# An antibody Fv against a Luteimonas STAS domain-containing protein

The target is a STAS domain-containing protein from Luteimonas: MAVATLDRDLGIEASGALKTALAAHLHAPSVELDAGGVERVHTAGLQVLLAWWQARESAGRQTRWSGCSETLRSAAATLGLATALGLDGLDDTHTHNGEQPS

The starting Fv, numbered sequentially along each chain: VH: EVQLQESGPGLVKPSETLSLTCTVSGDSISSSSLNWIRQPPGRALEWMGYINRSGNTFYSLSLRSRITISRDTSKNQYSLRLSSVTAADTAMYYCALERNGRPIKYYWGQGTTVTVSS VL: DIVLTQSPSSLSASVGDRVTITCRASESLSDDEEVDLHWFQQKPGKAPKLLIYLTSRLQSGVPSRFSGSGSGTDFTLTISSLQPEDFATYYCQQTAYVPYTFGQGTKLEIK

Folding the sequences together gives this model.
Amino acid sequence: MAVATLDRDLGIEASGALKTALAAHLHAPSVELDAGGVERVHTAGLQVLLAWWQARESAGRQTRWSGCSETLRSAAATLGLATALGLDGLDDTHTHNGEQPS
Amino acid sequence: EVQLQESGPGLVKPSETLSLTCTVSGDSISSSSLNWIRQPPGRALEWMGYINRSGNTFYSLSLRSRITISRDTSKNQYSLRLSSVTAADTAMYYCALERNGRPIKYYWGQGTTVTVSS
Amino acid sequence: DIVLTQSPSSLSASVGDRVTITCRASESLSDDEEVDLHWFQQKPGKAPKLLIYLTSRLQSGVPSRFSGSGSGTDFTLTISSLQPEDFATYYCQQTAYVPYTFGQGTKLEIK
């Protein structure tokens, strides 16, 4: 099982680096994503993550969150992507402001 | 607490379609994956297929031509259809849910018996 | 399909014994430490219960006498000191590759 740790910054400038980092794990049977350190998120970064996540789902690969920051959860929820990224079923032991309807 | 309950006819005639429902209570299924697993009397567990969080389906090779797994998020339900059944399809049928979490959470239904007989 | 072969198919043991059950995959599942290989316990008339997931991770509520290890093609479930309630059939399952597969089961009887 591979572990992929996301950088602190998923902004516009970081989207190419994010895509490259995720590509290294695209075909692994199982990946744990650690996004506990993500502090900045832009729509472009979420789109890269979503495309990679969906490509893995289409191939029957296992993708799991080992950590997800409030910033990432909130950004995904605001853009209506929480379900597609498997975030709306996560444990509530994160912050008290971690979840939004979507 | 998430709970799963399989339901459907206990008796199905040969050549007909077996149709089962897995009803999930205690949480939404929108981010879950669900497996259908069966066990013929006195035999080993057999994975039939699953539907993942994105709605993609994957089936065992032996059942691929006869099986359909689907979901209805508005009813919080999954469905199994198995066409052209024979006596070999007599088994206990389970649904088994995987939810993303820390730790990952796994739930099994209690199972429902289906007998294929005239 | 990946075939999982369990050994032994059945065994009898006494309370307090150390029991080891093996699961061999027909193809390597991965050389990583936490492969998608899981262990289930099934008691007569009951649904299977998850014991160990990702090769070695103990499921919540499962006694610490249960442990798992392995990589590649060879995996083991160990019960360090057998208890009367451990009478059951044990299954391994791989979810590394679609289609997922179960082992044929190991029936454990307590003397």
């Amino acid at each position: 099982m591979a572990v992929a740790t996301l950088d602190r910054d998923l902004g516009i400038e970081a989207s190419g680096a994010l895509k490259t980092a995720l590509a290294a794990h695209l075909h692994a049977p199982s990946v744990e994503l650690d996004a506990g350190g993500v502090e900045r998120v832009h729509t472009a970064g979420l789109q890269v993550l979503l495309a990679w996540w969906q490509a893995r789902e289409s191939a029957g690969r296992q993708t799991r969150w080992s950590g997800c920051s409030e910033t990432l959860r909130s950004a995904a929820a605001t853009l209506g992507l929480a379900t597609a990224l498997g975030l709306d079923g996560l444990d509530d032991t994160h912050t008290h402001n971690g979840e939004q309807p979507s | 607490e998430v709970q799963l309950q399989e339901s459907g006819p206990g008796l199905v005639k040969p050549s007909e379609t077996l149709s089962l429902t897995c009803t999930v209570s205690g949480d939404s299924i929108s981010s879950s994956s669900l497996n259908w697993i069966r066990q013929p009397p006195g035999r080993a567990l057999e994975w039939m297929g699953y539907i993942n969080r994105s709605g993609n389906t994957f089936y065992s090779l032996s059942l691929r031509s006869r099986i359909t797994i689907s979901r209805d998020t508005s009813k919080n339900q999954y469905s199994l259809r198995l066409s052209s059944v024979t006596a070999a399809d007599t088994a206990m049928y389970y649904c088994a849910l995987e939810r993303n979490g820390r730790p990952i959470k796994y739930y099994w239904g209690q199972g429902t018996t289906v007998t294929v007989s005239s | 399909d990946i075939v999982l072969t369990q050994s032994p198919s059945s065994l009898s043991a006494s309370v307090g014994d150390r029991v080891t059950i093996t699961c061999r995959a027909s193809e390597s599942l991965s050389d990583d430490e936490e492969v998608d290989l899981h262990w289930f316990q099934q008691k007569p008339g009951k649904a299977p219960k998850l014991l160990i997931y990702l090769t070695s991770r103990l499921q919540s509520g499962v006694p610490s006498r249960f442990s798992g290890s392995g990589s590649g093609t060879d995996f083991t479930l160990t019960i360090s000191s057998l208890q009367p309630e451990d009478f059951a059939t044990y299954y391994c399952q791989q979810t590394a590759y679609v289609p997922y597969t179960f082992g044929q089961g190991t029936k454990l009887e307590i003397k």

All structures and binding outcomes here come from prediction, not experiment.

## Heavy position 53

Round 1 introduces heavy p.Arg53His in CDR-H2, which is predicted to weaken binding. The arginine forms a salt bridge with target Glu57 and a hydrogen bond to the backbone of target Thr63. Histidine instead hydrogen-bonds to target Trp53 and Glu57 and lies against both, as well as Gly86. These contacts apparently do not repay the loss, so the starting design remains the current lead.

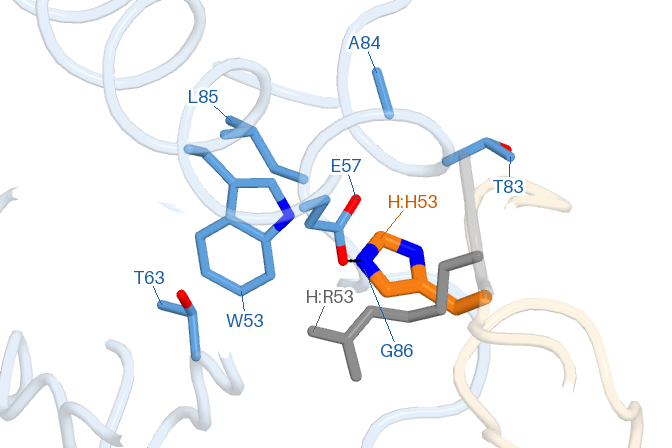
Heavy p.Arg53His near target Trp53, Glu57 and Thr63, with the old side chain gray, the new one orange and target residues blue. Only one of the repeated predictions is pictured each time, with dashes for its possible hydrogen bonds; only those that persist from model to model count as bonds in the text.

In round 2, heavy p.Arg53Leu is predicted to strengthen binding and becomes the current lead. Leucine also gives up arginine's polar bonds, and nestles against target Trp53, Glu57 and Ala84. Heavy Ser31 gains a hydrogen bond to the target's Thr83 backbone, while light Tyr100 loses one to target Gln62. The site seems to prefer nonpolar packing, perhaps because leucine, unlike histidine or arginine, has no polar side-chain atoms to strip of water.

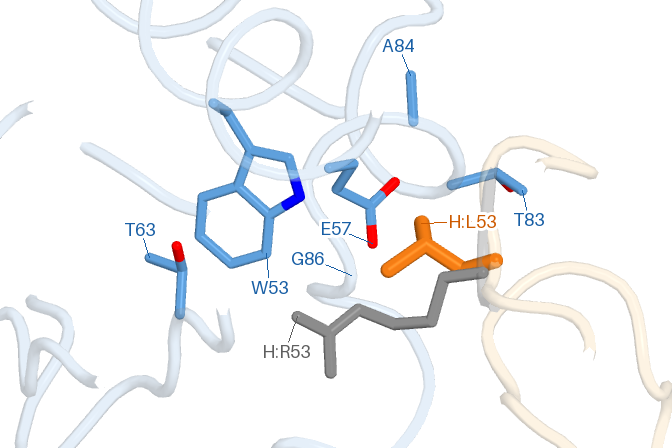
Heavy p.Arg53Leu beside target Trp53, Glu57 and Ala84.

## CDR-H2, CDR-H3 and the light-chain loops

Round 3 pairs heavy p.Phe58Ser with light p.Tyr100Glu, and the design is far less likely to bind, by the model. In the current lead, heavy Phe58 covers target Ala59 and Gly60, while light Tyr100 only grazes target Gln62. The variant has no reliable predicted arrangement on the target. Removing a flat ring from those small residues is a plausible cause, but the new charge could also matter. Neither mutation is kept.

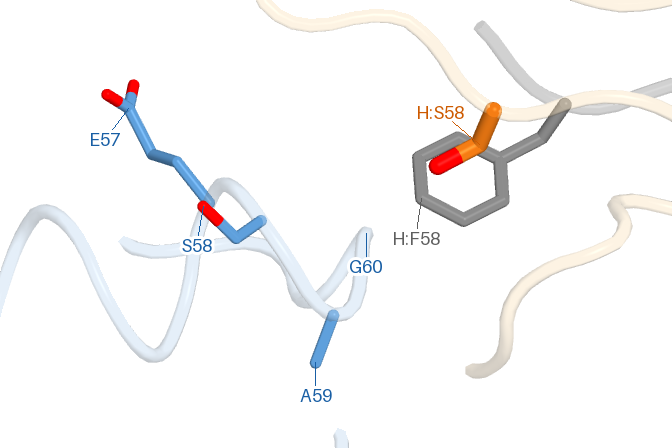
The site of heavy p.Phe58Ser, with target Ala59 and Gly60.

Heavy p.Lys105Asn, in round 4, is predicted to weaken binding sharply and is discarded. This CDR-H3 lysine forms a salt bridge with target Asp92, whereas the shorter, neutral asparagine finds no lasting partner. The Fv shifts, light Asp32 stops packing against target Met1, and light Asp36 loses its salt bridge to target Arg64. The lysine's charge may therefore help position the whole binder.

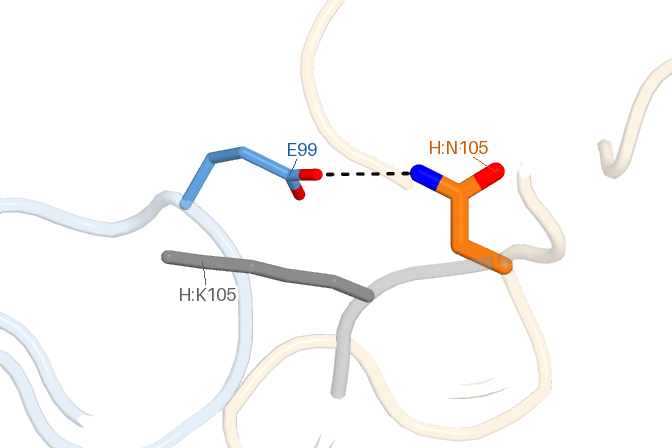
Heavy p.Lys105Asn near target Glu99, with the old binder overlaid on the new pose.

Round 5 combines heavy p.Ser54Arg and light p.Glu34Pro, which together are predicted to weaken binding greatly. Heavy Ser54 hydrogen-bonds to target Glu57 through both backbone and side chain, and light Glu34 just brushes target Met1. The model cannot place the variant with confidence. Arginine may crowd a snug site, or proline may distort CDR-L1. The current lead stands.

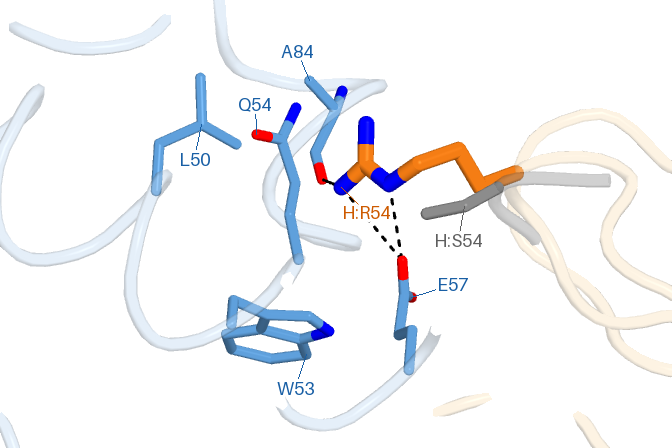
The site of heavy p.Ser54Arg, with target Trp53, Gln54 and Glu57.

With light p.Ala96Thr in round 6, the design is more likely to bind, by the model, and becomes the current lead. The CDR-L3 alanine scarcely reaches target Pro29, while the larger threonine rests against it, probably filling a small gap beside the nonpolar ring. Elsewhere, heavy Arg102 gains a salt bridge to target Glu32 and heavy Leu53 loses its packing with target Trp53, so the effect may not be purely local.

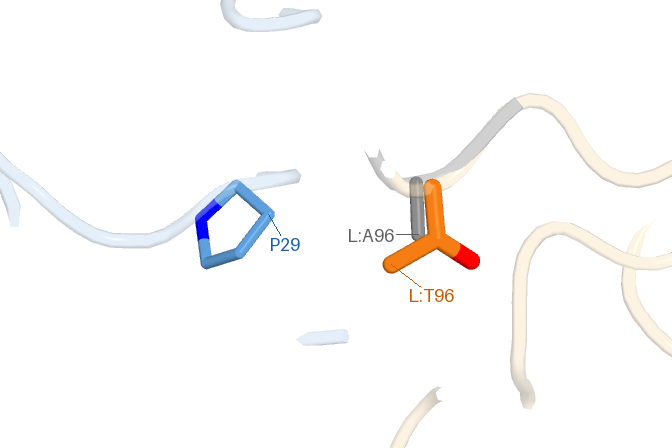
Light p.Ala96Thr next to target Pro29.

Round 7 tests heavy p.Ser54Arg with heavy p.Arg99Glu. Predicted binding is much weaker, and both are dropped. Heavy Arg54 replaces serine's hydrogen bonds to target Glu57 with a salt bridge and also bonds to target Gln54. Heavy Glu99 trades arginine's bond to the target's Asp88 backbone for backbone bonds at Leu90 and Asp91, but brings its negative charge close to that of Asp91. The Fv moves, and heavy Glu98 loses its salt bridge to target Arg64. Repulsion is a reasonable suspect, as is heavy Arg54, shared with round 5, but neither mutation is tested alone.

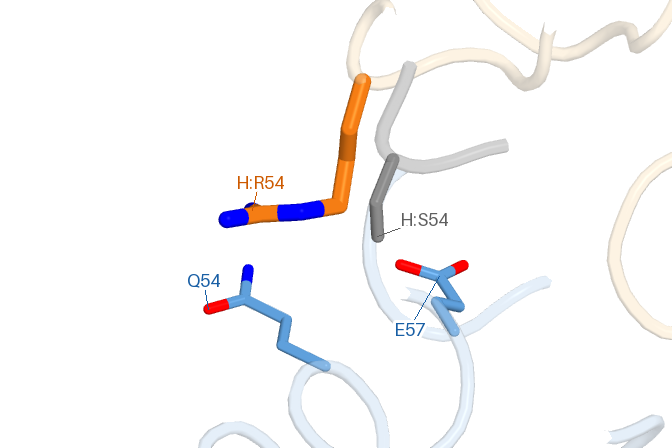
Heavy p.Ser54Arg beside target Gln54 and Glu57.

## Along the target's backbone

In round 8, heavy p.Asn100Arg is predicted to weaken binding and is not retained. The CDR-H3 asparagine sits against target Trp65 and hydrogen-bonds to its backbone. Arginine reaches instead to target Glu57 and the Thr63 backbone, the same partners that heavy Arg53 originally had. A short polar group close to the strand seems to be worth more than this salt bridge.

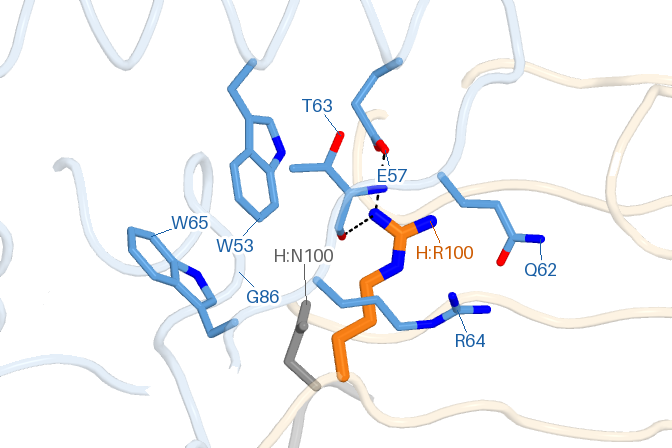
Heavy p.Asn100Arg among target Glu57, Thr63 and Trp65.

Round 9 makes heavy p.Ser31Thr in CDR-H1, leaving the design less likely to bind, by the model. Serine hydrogen-bonds to target Asp88 and the Thr83 backbone. Threonine packs against target Gly86 and Asp88, but its hydrogen bonding is confined to the Asp88 backbone. Branching close to the main chain may be awkward here, and serine stays.

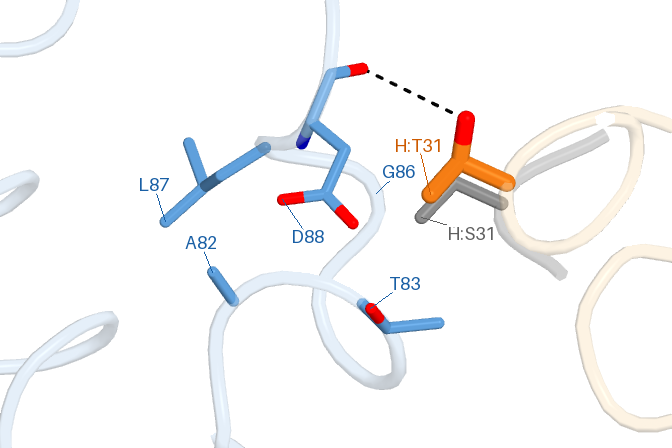
Heavy p.Ser31Thr near target Thr83, Gly86 and Asp88.

Round 10 brings heavy p.Arg102Ile together with light p.Leu54Ile. The pair is predicted to strengthen binding, and both pass into the current lead. Heavy Ile102 gives up the salt bridge to target Glu32, lies across target Glu32, Arg64 and Ser66, and forms a backbone-to-backbone hydrogen bond with target Trp65. Isoleucine favors extended conformations and can pack against the carbon stems of charged residues, which may suit this strand surface. Light Ile54, in CDR-L2, contacts target Met1 as leucine does. The heavy mutation changes more contacts, but the credit cannot be divided.

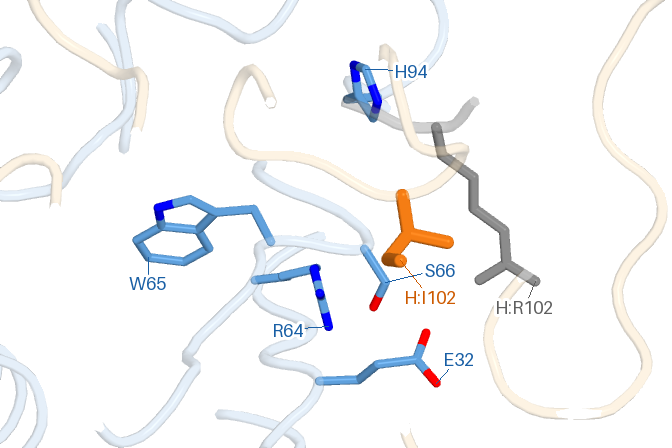
Heavy p.Arg102Ile with target Glu32, Arg64, Trp65 and Ser66.

## Around target Pro29, Arg64 and Leu90

Light p.Tyr97Phe, in round 11, leaves predicted binding about the same, so tyrosine stays. Either residue rests on target Pro29, suggesting that the ring makes the contact and the hydroxyl adds little.

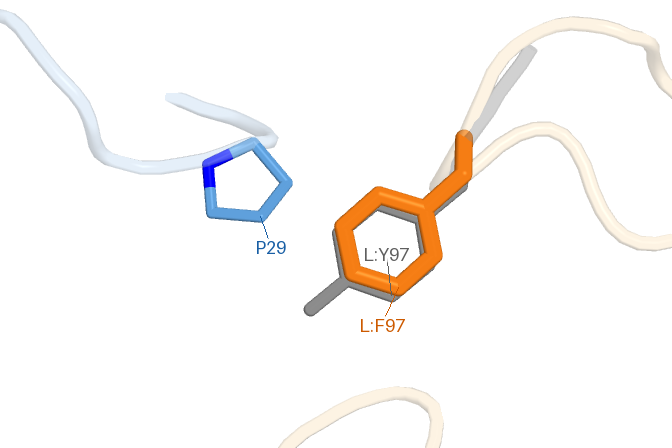
Light p.Tyr97Phe against target Pro29.

In round 12, heavy p.Glu98Gln makes little difference to predicted binding and is not adopted. Glutamate's salt bridge with target Arg64 gives way to a faint contact with target Gln62. Heavy Ser30, Ser31 and Arg99 lose hydrogen bonds to target Asp88, while heavy Asn100 and Ile102 gain contacts with target Trp65. These changes may offset one another.

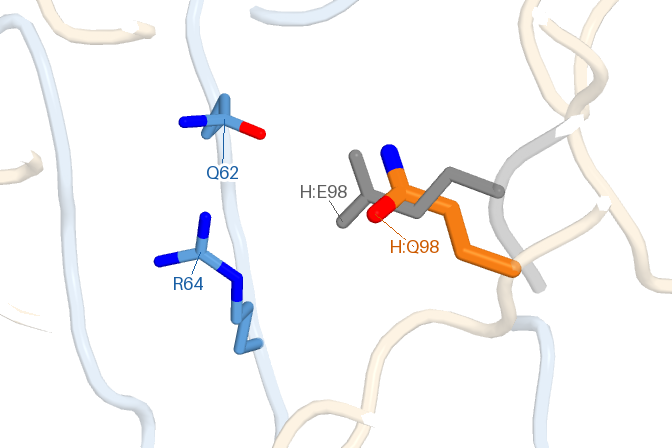
Heavy p.Glu98Gln near target Gln62 and Arg64.

Round 13 tries heavy p.Ser31Arg, and the design is about as likely to bind, by the model. Arginine keeps serine's contacts with target Gly86 and the Asp88 backbone and extends to Gly89 and Leu90, but heavy Leu53 loses packing against target Trp53 and Glu57. Length seems better tolerated here than threonine's branch, although the two are tested on different leads. Serine is retained.

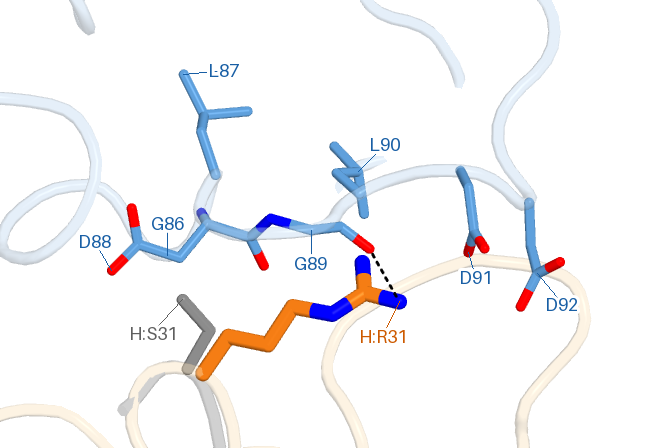
Heavy p.Ser31Arg along target Gly86, Asp88, Gly89 and Leu90.

Predicted binding also holds steady with heavy p.Gly101Glu in round 14. The CDR-H3 glycine only skims target Arg64, Trp65 and Leu90, whereas glutamate packs against Leu90 and bonds to the target's Asp91 backbone. Heavy Ser30 and Ser31 lose hydrogen bonds to target Asp88, possibly cancelling the gain. The current lead is unchanged.

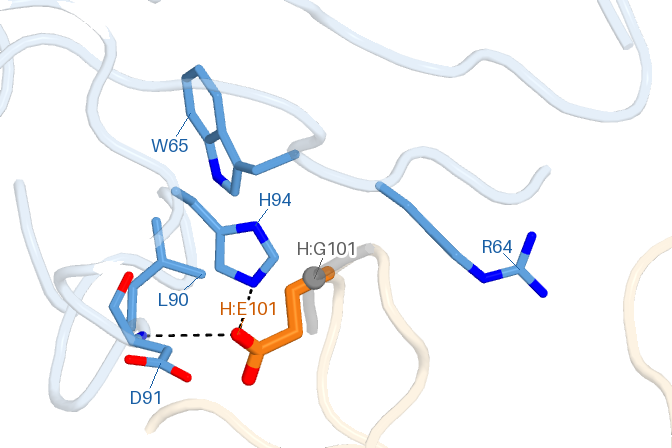
Heavy p.Gly101Glu beside target Leu90 and Asp91.

Round 15 joins heavy p.Gly101Gln to light p.Tyr100Gly, with no appreciable change in predicted binding, and neither is kept. Heavy Gln101 adds packing against target Leu90 and Asp91, while hydrogen bonds to target Asp88 again disappear. Light Gly100 loses tyrosine's marginal contact with target Gln62. That ring appears dispensable, which points toward heavy Ser58 or the added charge as the trouble in round 3.

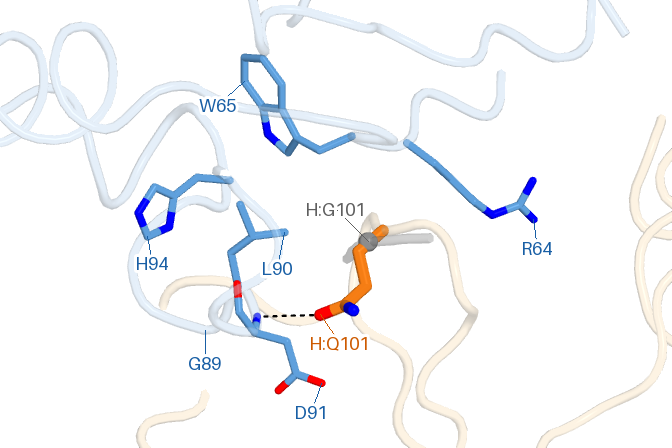
Heavy p.Gly101Gln near target Leu90 and Asp91.

## The complete interface

The best design comes from round 10 and carries heavy p.Arg53Leu and p.Arg102Ile with light p.Leu54Ile and p.Ala96Thr. Its interface is modelled with confidence, and it is far more likely to bind than the starting Fv, by the model.

Its sequence is: VH: EVQLQESGPGLVKPSETLSLTCTVSGDSISSSSLNWIRQPPGRALEWMGYINLSGNTFYSLSLRSRITISRDTSKNQYSLRLSSVTAADTAMYYCALERNGIPIKYYWGQGTTVTVSS VL: DIVLTQSPSSLSASVGDRVTITCRASESLSDDEEVDLHWFQQKPGKAPKLLIYITSRLQSGVPSRFSGSGSGTDFTLTISSLQPEDFATYYCQQTTYVPYTFGQGTKLEIK

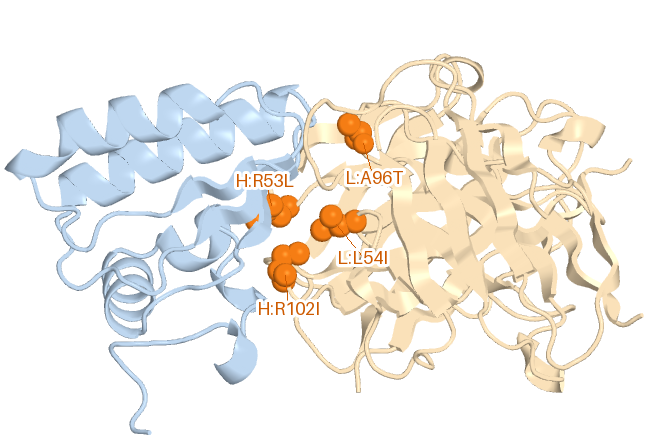
The final complex, with the target pale blue, the binder pale orange and side chains that differ from the start shown as orange spheres.

The predictions favor nonpolar packing in the heavy chain: leucine at 53 against target Trp53 and Glu57, and probably isoleucine at 102 across the target's strands. They favor short polar residues at heavy 100, where asparagine bonds to the target's backbone, and at heavy 31, where serine suffices. Heavy Lys105 supplies a positive charge beside target Asp91 and Asp92. Heavy Ser54, Phe58 and Arg99 look worth preserving, though each is changed only alongside another mutation.

On the light chain, the model favors threonine at 96 and accepts either tyrosine or phenylalanine at 97, both positions facing target Pro29. Light Asp36 and Arg57 pair with target Arg64 and Glu32, but their importance is untested. Heavy 98 and 101 and light 100 tolerate the neutral replacements tried.

The predictions argue against histidine at heavy 53, threonine at heavy 31, arginine at heavy 100, removing the charge at heavy 105 and, tentatively, an acid at heavy 99. Above all, they caution against adding salt bridges to target Glu57 at the expense of close packing and short hydrogen bonds.